# Nanobody mutations against a YbgC/YbaW family thioester hydrolase

The target is a YbgC/YbaW family acyl-CoA thioester hydrolase from Veillonellaceae.

Target sequence: MFIYKRRVKFYETDGMQVVHHANYLRYFEEARVEYLREGKLDLTELMDEGIVFPIVEVDVKYHQSARYDEVLLIKTYLRKVDRARLVFEYEVVSEKSGALLTTGHTVNTYTDMHTGRIVRLPKEKLTALIDLSKGDRE

Starting nanobody, numbered sequentially rather than by an antibody scheme: QLQLVESGGGLVQAGGSMRLSCAASGTIGDYIMGWHRQAPGKQRELVAKILSKSTYYDDSVKGRFTISRDNTKNTVYLQMNSLKVEDTAVYYCAAQPPDFLTEQYWGQGTQVTVSS

Predicted structure:
């Protein structure tokens, strides 16, 4: 599990002064990137070969709103790793109140951007992801 | 929001060369950058794209067009050689995140006209 910490910015809120629901998808993206960065996984080599990381499934549950300037703790879990997919889960928690605000689930694939076909990760990257996710897997 | 501004279009004779530029308002290193074109009465079509060092070209431009990028200038280029009248179109720059979760960003377009 990795915790990504970020502050809600004014432009992320709607006319009710709460975070617009679509911005949680961006928060999840930021959290995934930081999860992999903390694990010292560099995806640049894969992108050099034309590999992209499409999201193919998203599930989000909105329990309680977040407001401007609230500090969010985004607990990020890599629940499943296989040759073609990553499954992440997210828990968005208010730092101040400890309230669970939003939960999420995303599935990525690894895809050749030219052919659209799912590709296998190199062995060393797959092994590194399996090791990184050891505390988190279901 | 990423903003994209194309430049370098204009009038050129068939067989000639032209270089298009696309200046981005922010860092482009993680994006799939692309050039699309739209001829009058036709649908917009992909011409070329680049992710990091990986490139793709439509068959109609392969060997004549080259996409490149300069991440220090946040700029993408399309070098167009051996231009044909059928290359006449509005050319658009695009930026796509590699997770495909959000919509592409598009430029305003630049006109390329190839005269015979």
């Amino acid at each position: 599990m990795f915790i990504y910490k970020r502050r809600v910015k004014f432009y992320e809120t709607d006319g009710m002064q709460v975070v617009h629901h679509a911005n949680y998808l961006r928060y999840f993206e930021e959290a995934r990137v930081e999860y992999l960065r903390e694990g010292k996984l560099d995806l640049t080599e894969l992108m050099d070969e034309g590999i992209v990381f499409p999201i193919v499934e998203v599930d989000v549950k909105y329990h309680q709103s977040a407001r401007y300037d609230e500090v969010l703790l985004i607990k990020t879990y890599l629940r499943k790793v296989d040759r073609a997919r990553l499954v992440f889960e997210y828990e968005v928690v208010s730092e101040k109140s400890g309230a669970l605000l939003t939960t999420g689930h995303t599935v990525n694939t690894y895809t050749d951007m030219h052919t659209g076909r799912i590709v296998r990760l190199p062995k060393e990257k797959l092994t590194a992801l399996i090791d990184l996710s050891k505390g988190d897997r279901e | 929001q990423l903003q994209l501004v194309e430049s370098g279009g204009g009038l050129v004779q068939a067989g000639g060369s032209m270089r298009l530029s696309c200046a981005a308002s922010g860092t482009i290193g993680d994006y799939i950058m692309g050039w699309h074109r739209q001829a009058p009465g036709k649908q917009r079509e992909l011409v070329a794209k680049i992710l990091s060092k990986s490139t793709y070209y439509d068959d109609s431009v392969k060997g004549r067009f080259t996409i490149s990028r300069d991440n220090t200038k946040n700029t993408v280029y399309l070098q167009m050689n051996s231009l044909k009248v059928e290359d006449t179109a509005v050319y658009y720059c695009a930026a796509q995140p590699p997770d495909f979760l959000t919509e592409q960003y598009w430029g305003q377009g630049t006109q390329v006209t190839v005269s015979s």

All structures and binding outcomes here are computed predictions, not measurements.

## L51W+S54D

In the binder's CDR2, L51 rests on target M47, G50 and M113, while S54 only grazes that region. The variant ranks lower than the starting design, which remains the baseline. It has no reliable pose, so contacts cannot explain the result. Tryptophan may be too bulky, or aspartate may be repelled by target D48 and E49.

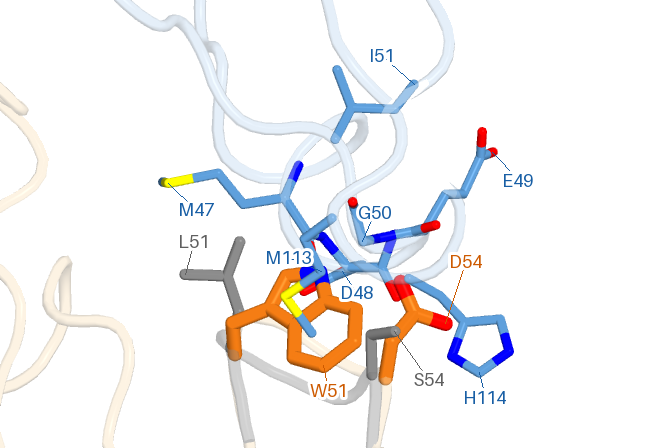
L51W+S54D overlaid on the earlier pose near target M47, D48, G50 and M113, with old side chains gray, new ones orange and target residues blue. Here and below, any dashes link polar atoms that lie close in one sampled model; only those that persist from model to model count as bonds in the text.

## P98I

P98 in CDR3 touches target V52 and shares a backbone hydrogen bond with target F53. Isoleucine is superior by the score, and P98I enters the baseline. I98 keeps both interactions and also packs against F53, probably covering this hydrophobic patch better than the compact proline ring.

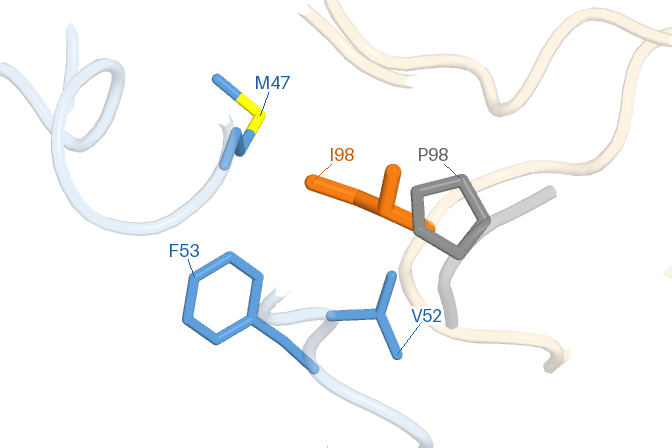
P98I beside target M47, V52 and F53.

## I32V+D99W

I32 in CDR1 contacts target V52 and M113. Binder D99 forms a salt bridge with target R32 and a backbone hydrogen bond with target I55, but lies against the target's like-charged E29.

The pair ranks higher and is carried forward. W99 retains the backbone bond and lies against target E29, R32, V33, L43, F53, I55 and N108. V32 keeps only target M113. Elsewhere, binder K49 and Y56 gain packing on target H114, while binder F100 leaves target V52 and P54. Broad packing and relief of charge repulsion plausibly outweigh the lost salt bridge, although neither mutation is tested alone.

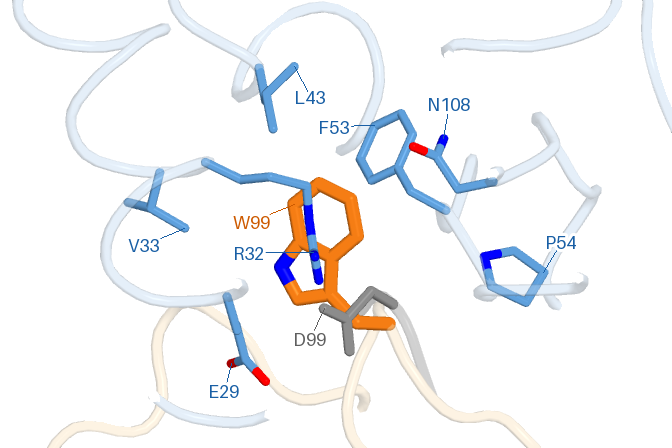
D99W among target E29, R32, V33, L43, F53 and N108.

## Y56K+W99Q

Binder Y56 leans on target H114, and W99 fills the site between target E29 and F53. The variant is computed to be strongly unfavorable and is dropped. No dependable pose emerges. Replacing two aromatic rings with flexible polar chains likely sacrifices packing.

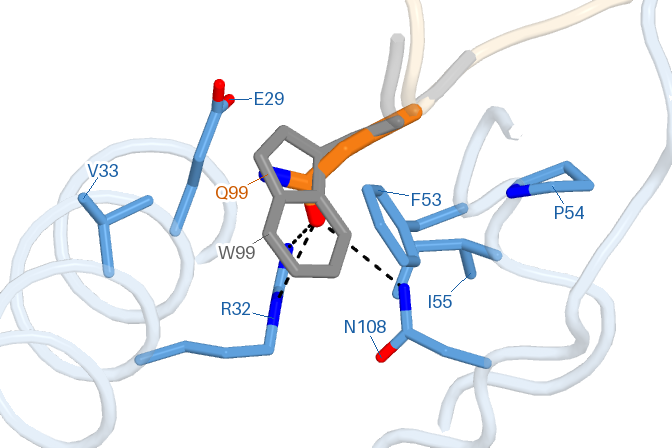
W99Q near target E29, R32, F53 and I55.

## S52T+I98V

Binder S52 touches target M47 and hydrogen-bonds to target D48, while I98 contacts target M47, V52 and F53. This variant is inferior by the score, so the baseline stands. T52 adds hydrogen bonds to the backbone of target M47 and D48, and V98 keeps the same partners. Binder E103 gains a salt bridge to target R26, while K49 loses target H114. These mostly added contacts do not explain the decline.

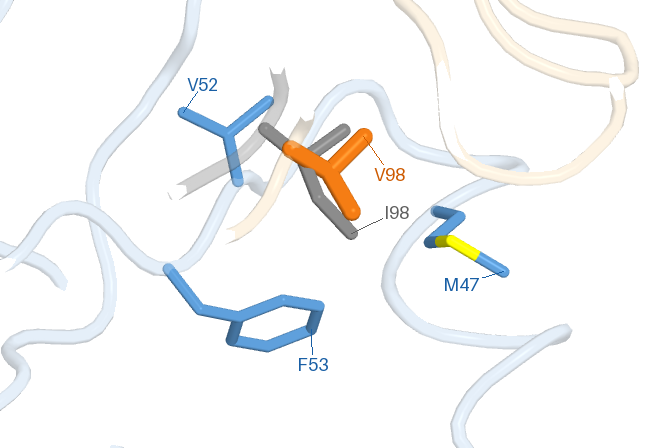
I98V against target M47, V52 and F53.

## L51I+L101F

Binder L51 sits on target M47, G50 and M113, and L101 on target V52, P54 and T111. The pair ranks far lower and is discarded. Both new residues keep those partners, although binder K49 slips off target H114. Altered branching or the larger ring may fit poorly, but the contacts hardly account for so large a drop.

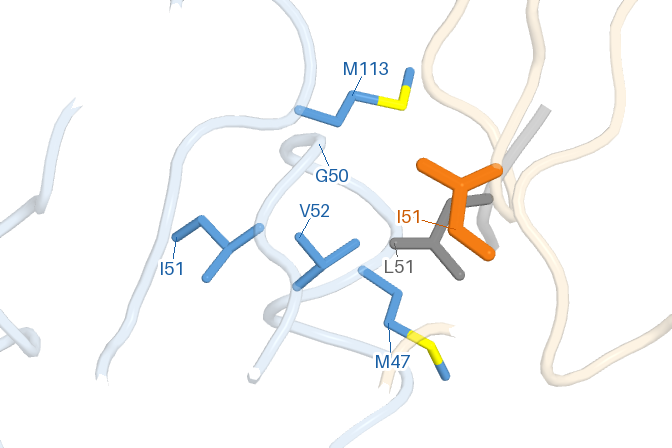
L51I next to target M47, G50 and M113.

## W99Y

Binder W99 spans target E29, R32, V33, L43, F53, I55 and N108. Tyrosine is computed to be unfavorable, and tryptophan stays. Y99 preserves the backbone bond to target I55 but packs only against E29, V33 and F53. This single mutation suggests that the site rewards the breadth of the indole, beyond aromatic character alone.

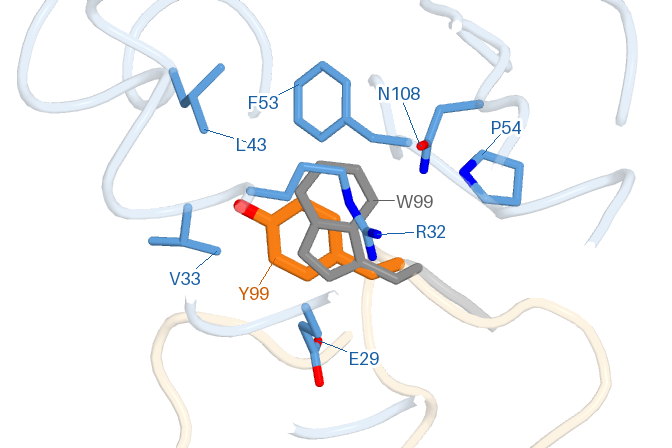
W99Y surrounded by target E29, R32, V33, L43, F53 and N108.

## D30G+P97Y

Neither D30 in CDR1 nor P97 in CDR3 has a lasting target contact. The variant ranks higher and becomes the baseline. Y97 packs against target E29 and hydrogen-bonds to it, while G30 just brushes target M47. Binder K49 and F100 lose some packing. A hydrogen-bond donor likely suits the glutamate, though removing the charge at binder position 30 could also contribute.

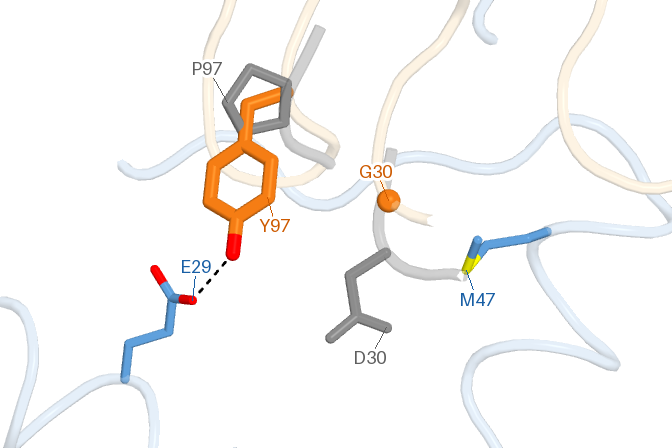
D30G+P97Y with target E29 and M47.

## G29S+K49S

Binder G29 skims target M47, and K49 now hydrogen-bonds to the backbone of target M113. The pair is inferior by the score and is not kept. S29 remains peripheral, and S49 bonds to target H114 instead. In CDR3, I98 loses its backbone bond to target F53, and Y97 and W99 each lose some packing. Serine may be too short to replace lysine without shifting the binder.

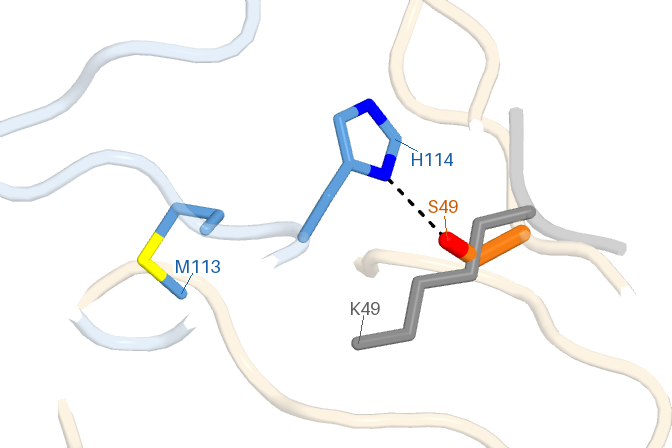
K49S beside target M113 and H114.

## G29T+K49L

The same binder positions change: G29, at the edge of target M47, and K49, bonded to the target M113 backbone. The variant ranks far lower, leaving the baseline intact. It cannot be placed reliably on the target. Leucine's side chain cannot donate a hydrogen bond, which is one possible cause.

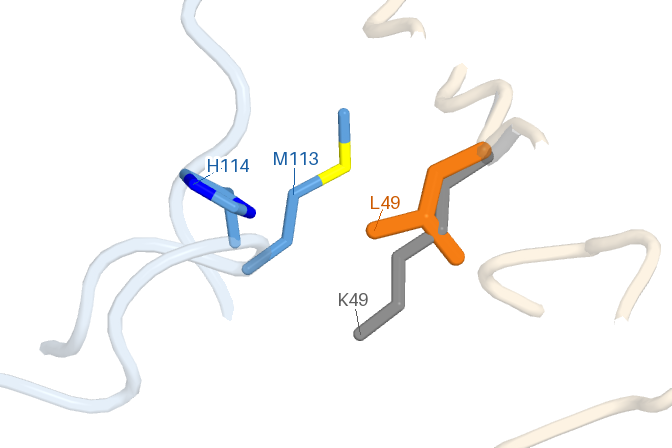
K49L superimposed on the earlier pose near target M113 and H114.

## Y56H+Y97N

Binder Y56 touches target H114, and Y97 engages target E29. The combination is computed to be unfavorable and is set aside. H56 keeps its packing and adds a hydrogen bond to H114, but N97 has no stable contact, and binder I98 loses target M47. Asparagine's failure to reach E29 seems the likelier cost.

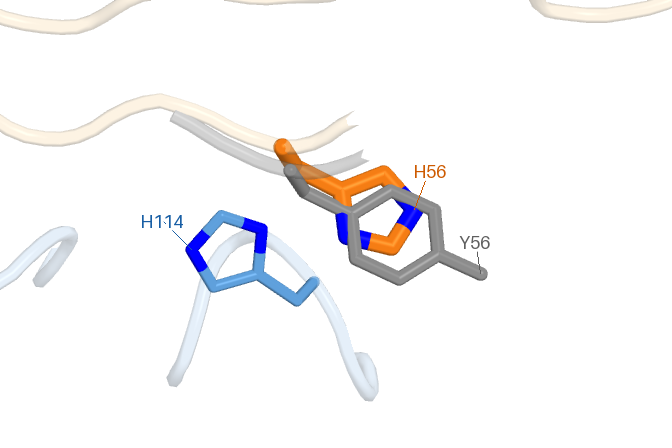
Y56H alongside target H114.

## Y56R+I98T

Binder Y56 lies on target H114, while I98 covers target M47, V52 and F53. The variant is far inferior by the score, so both residues stay. R56 still meets H114. T98 retains the backbone bond but packs only against V52. A smaller, polar side chain probably suits this hydrophobic patch poorly, though arginine may share the blame.

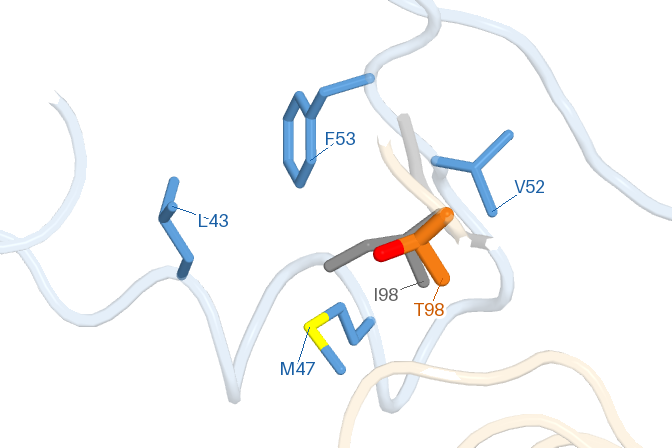
I98T near target L43, M47, V52 and F53.

## L51W+Y56S

Binder L51 contacts target M47, G50 and M113, and Y56 contacts target H114. The pair ranks far below the baseline and is dropped. Its pose is too uncertain to interpret. Crowding at position 51 and loss of the ring at 56 are both plausible causes.

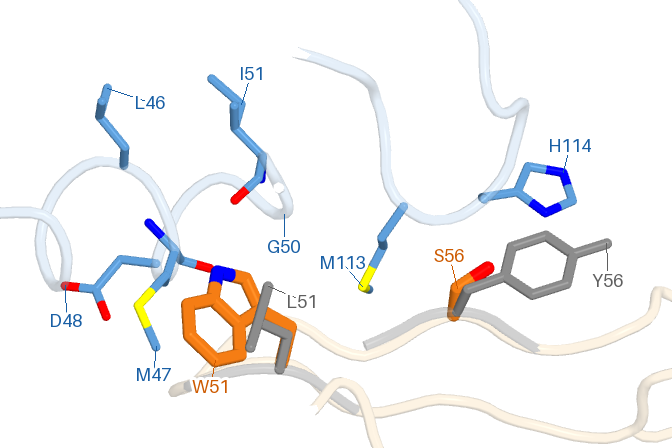
L51W+Y56S laid over the earlier pose by target M47, G50, M113 and H114.

## S54H+I98V

Binder S54 hardly reaches target M47 through G50 and M113, while I98 rests on target M47, V52 and F53. The variant ranks about level, and the baseline is retained. H54 packs against target D48, E49, G50 and M113, whereas V98 loses target M47. A gain and a loss may cancel, or both may be small.

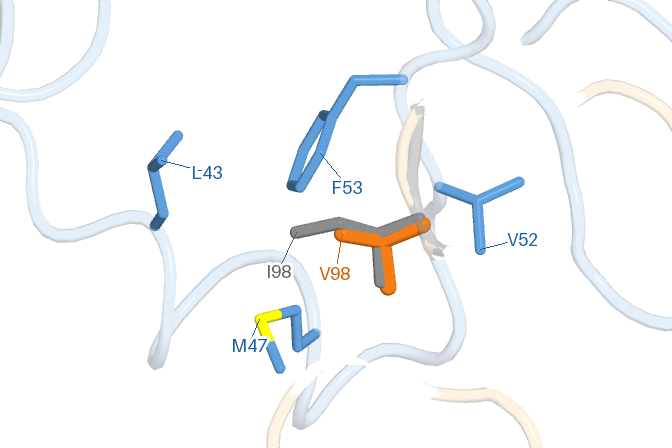
I98V with target L43, M47, V52 and F53.

## V32L+I98F

Binder V32 touches target M113, and I98 occupies the target patch of M47, V52 and F53. The pair is computed to be strongly unfavorable and is not adopted. L32 keeps its partner and F98 additionally reaches target L43, but binder W99 stops packing against target I55. The added bulk may disturb how the tryptophan sits.

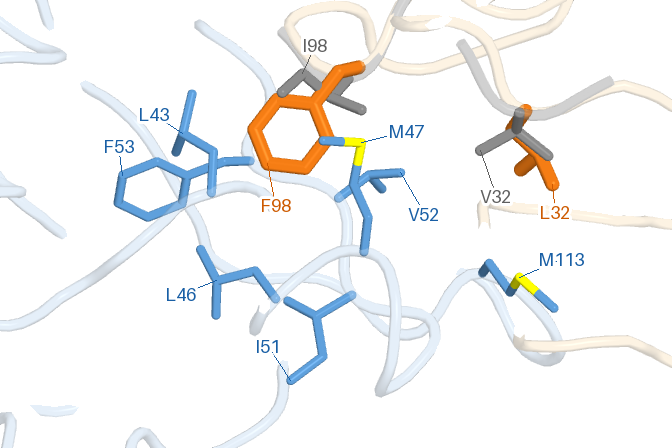
V32L+I98F among target L43, M47, V52, F53 and M113.

## K49L

Binder K49 donates a hydrogen bond to the target M113 backbone. Leucine ranks far lower, so lysine stays. No trustworthy pose results. This mutation alone could account for the G29T+K49L outcome, and together with the serine variant it suggests a need for both length and a polar tip.

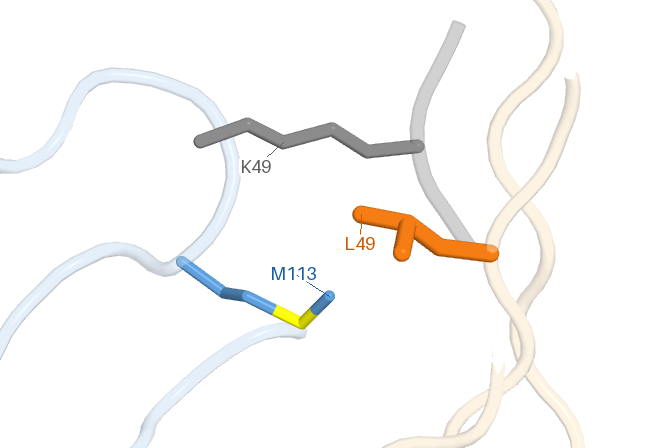
K49L near target M113.

## What this target wants from a binder

The best design carries D30G+I32V+P97Y+P98I+D99W. It ranks far higher than the start, and its interface is predicted with confidence.

Final sequence: QLQLVESGGGLVQAGGSMRLSCAASGTIGGYVMGWHRQAPGKQRELVAKILSKSTYYDDSVKGRFTISRDNTKNTVYLQMNSLKVEDTAVYYCAAQYIWFLTEQYWGQGTQVTVSS

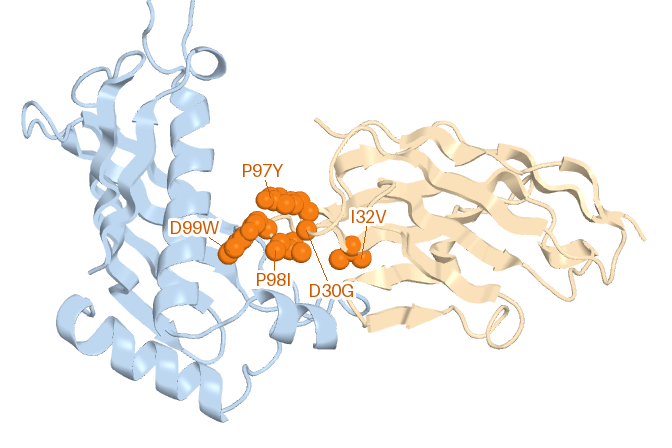
The final complex, with the target pale blue, the binder pale orange and side chains that differ from the start as orange spheres.

The predictions favor a CDR3 whose positions 98 and 99 make backbone hydrogen bonds to target F53 and I55. They prefer a medium-sized hydrophobic side chain, isoleucine, at 98 and a broad tryptophan ring at 99. Tyrosine at 97, bonding to target E29, is favored in combination with binder G30.

Around CDR2, the preferred design keeps K49 reaching the target M113 backbone, L51 on target M47, G50 and M113, S52 bonded to target D48, and Y56 against target H114. Of these, only K49 is tested alone.

The predictions disfavor smaller residues at 99 and loss of lysine at 49. Paired mutations also caution against polar or bulky residues at 98 and against reshaping L51. Extra contacts alone do not ensure better predicted binding.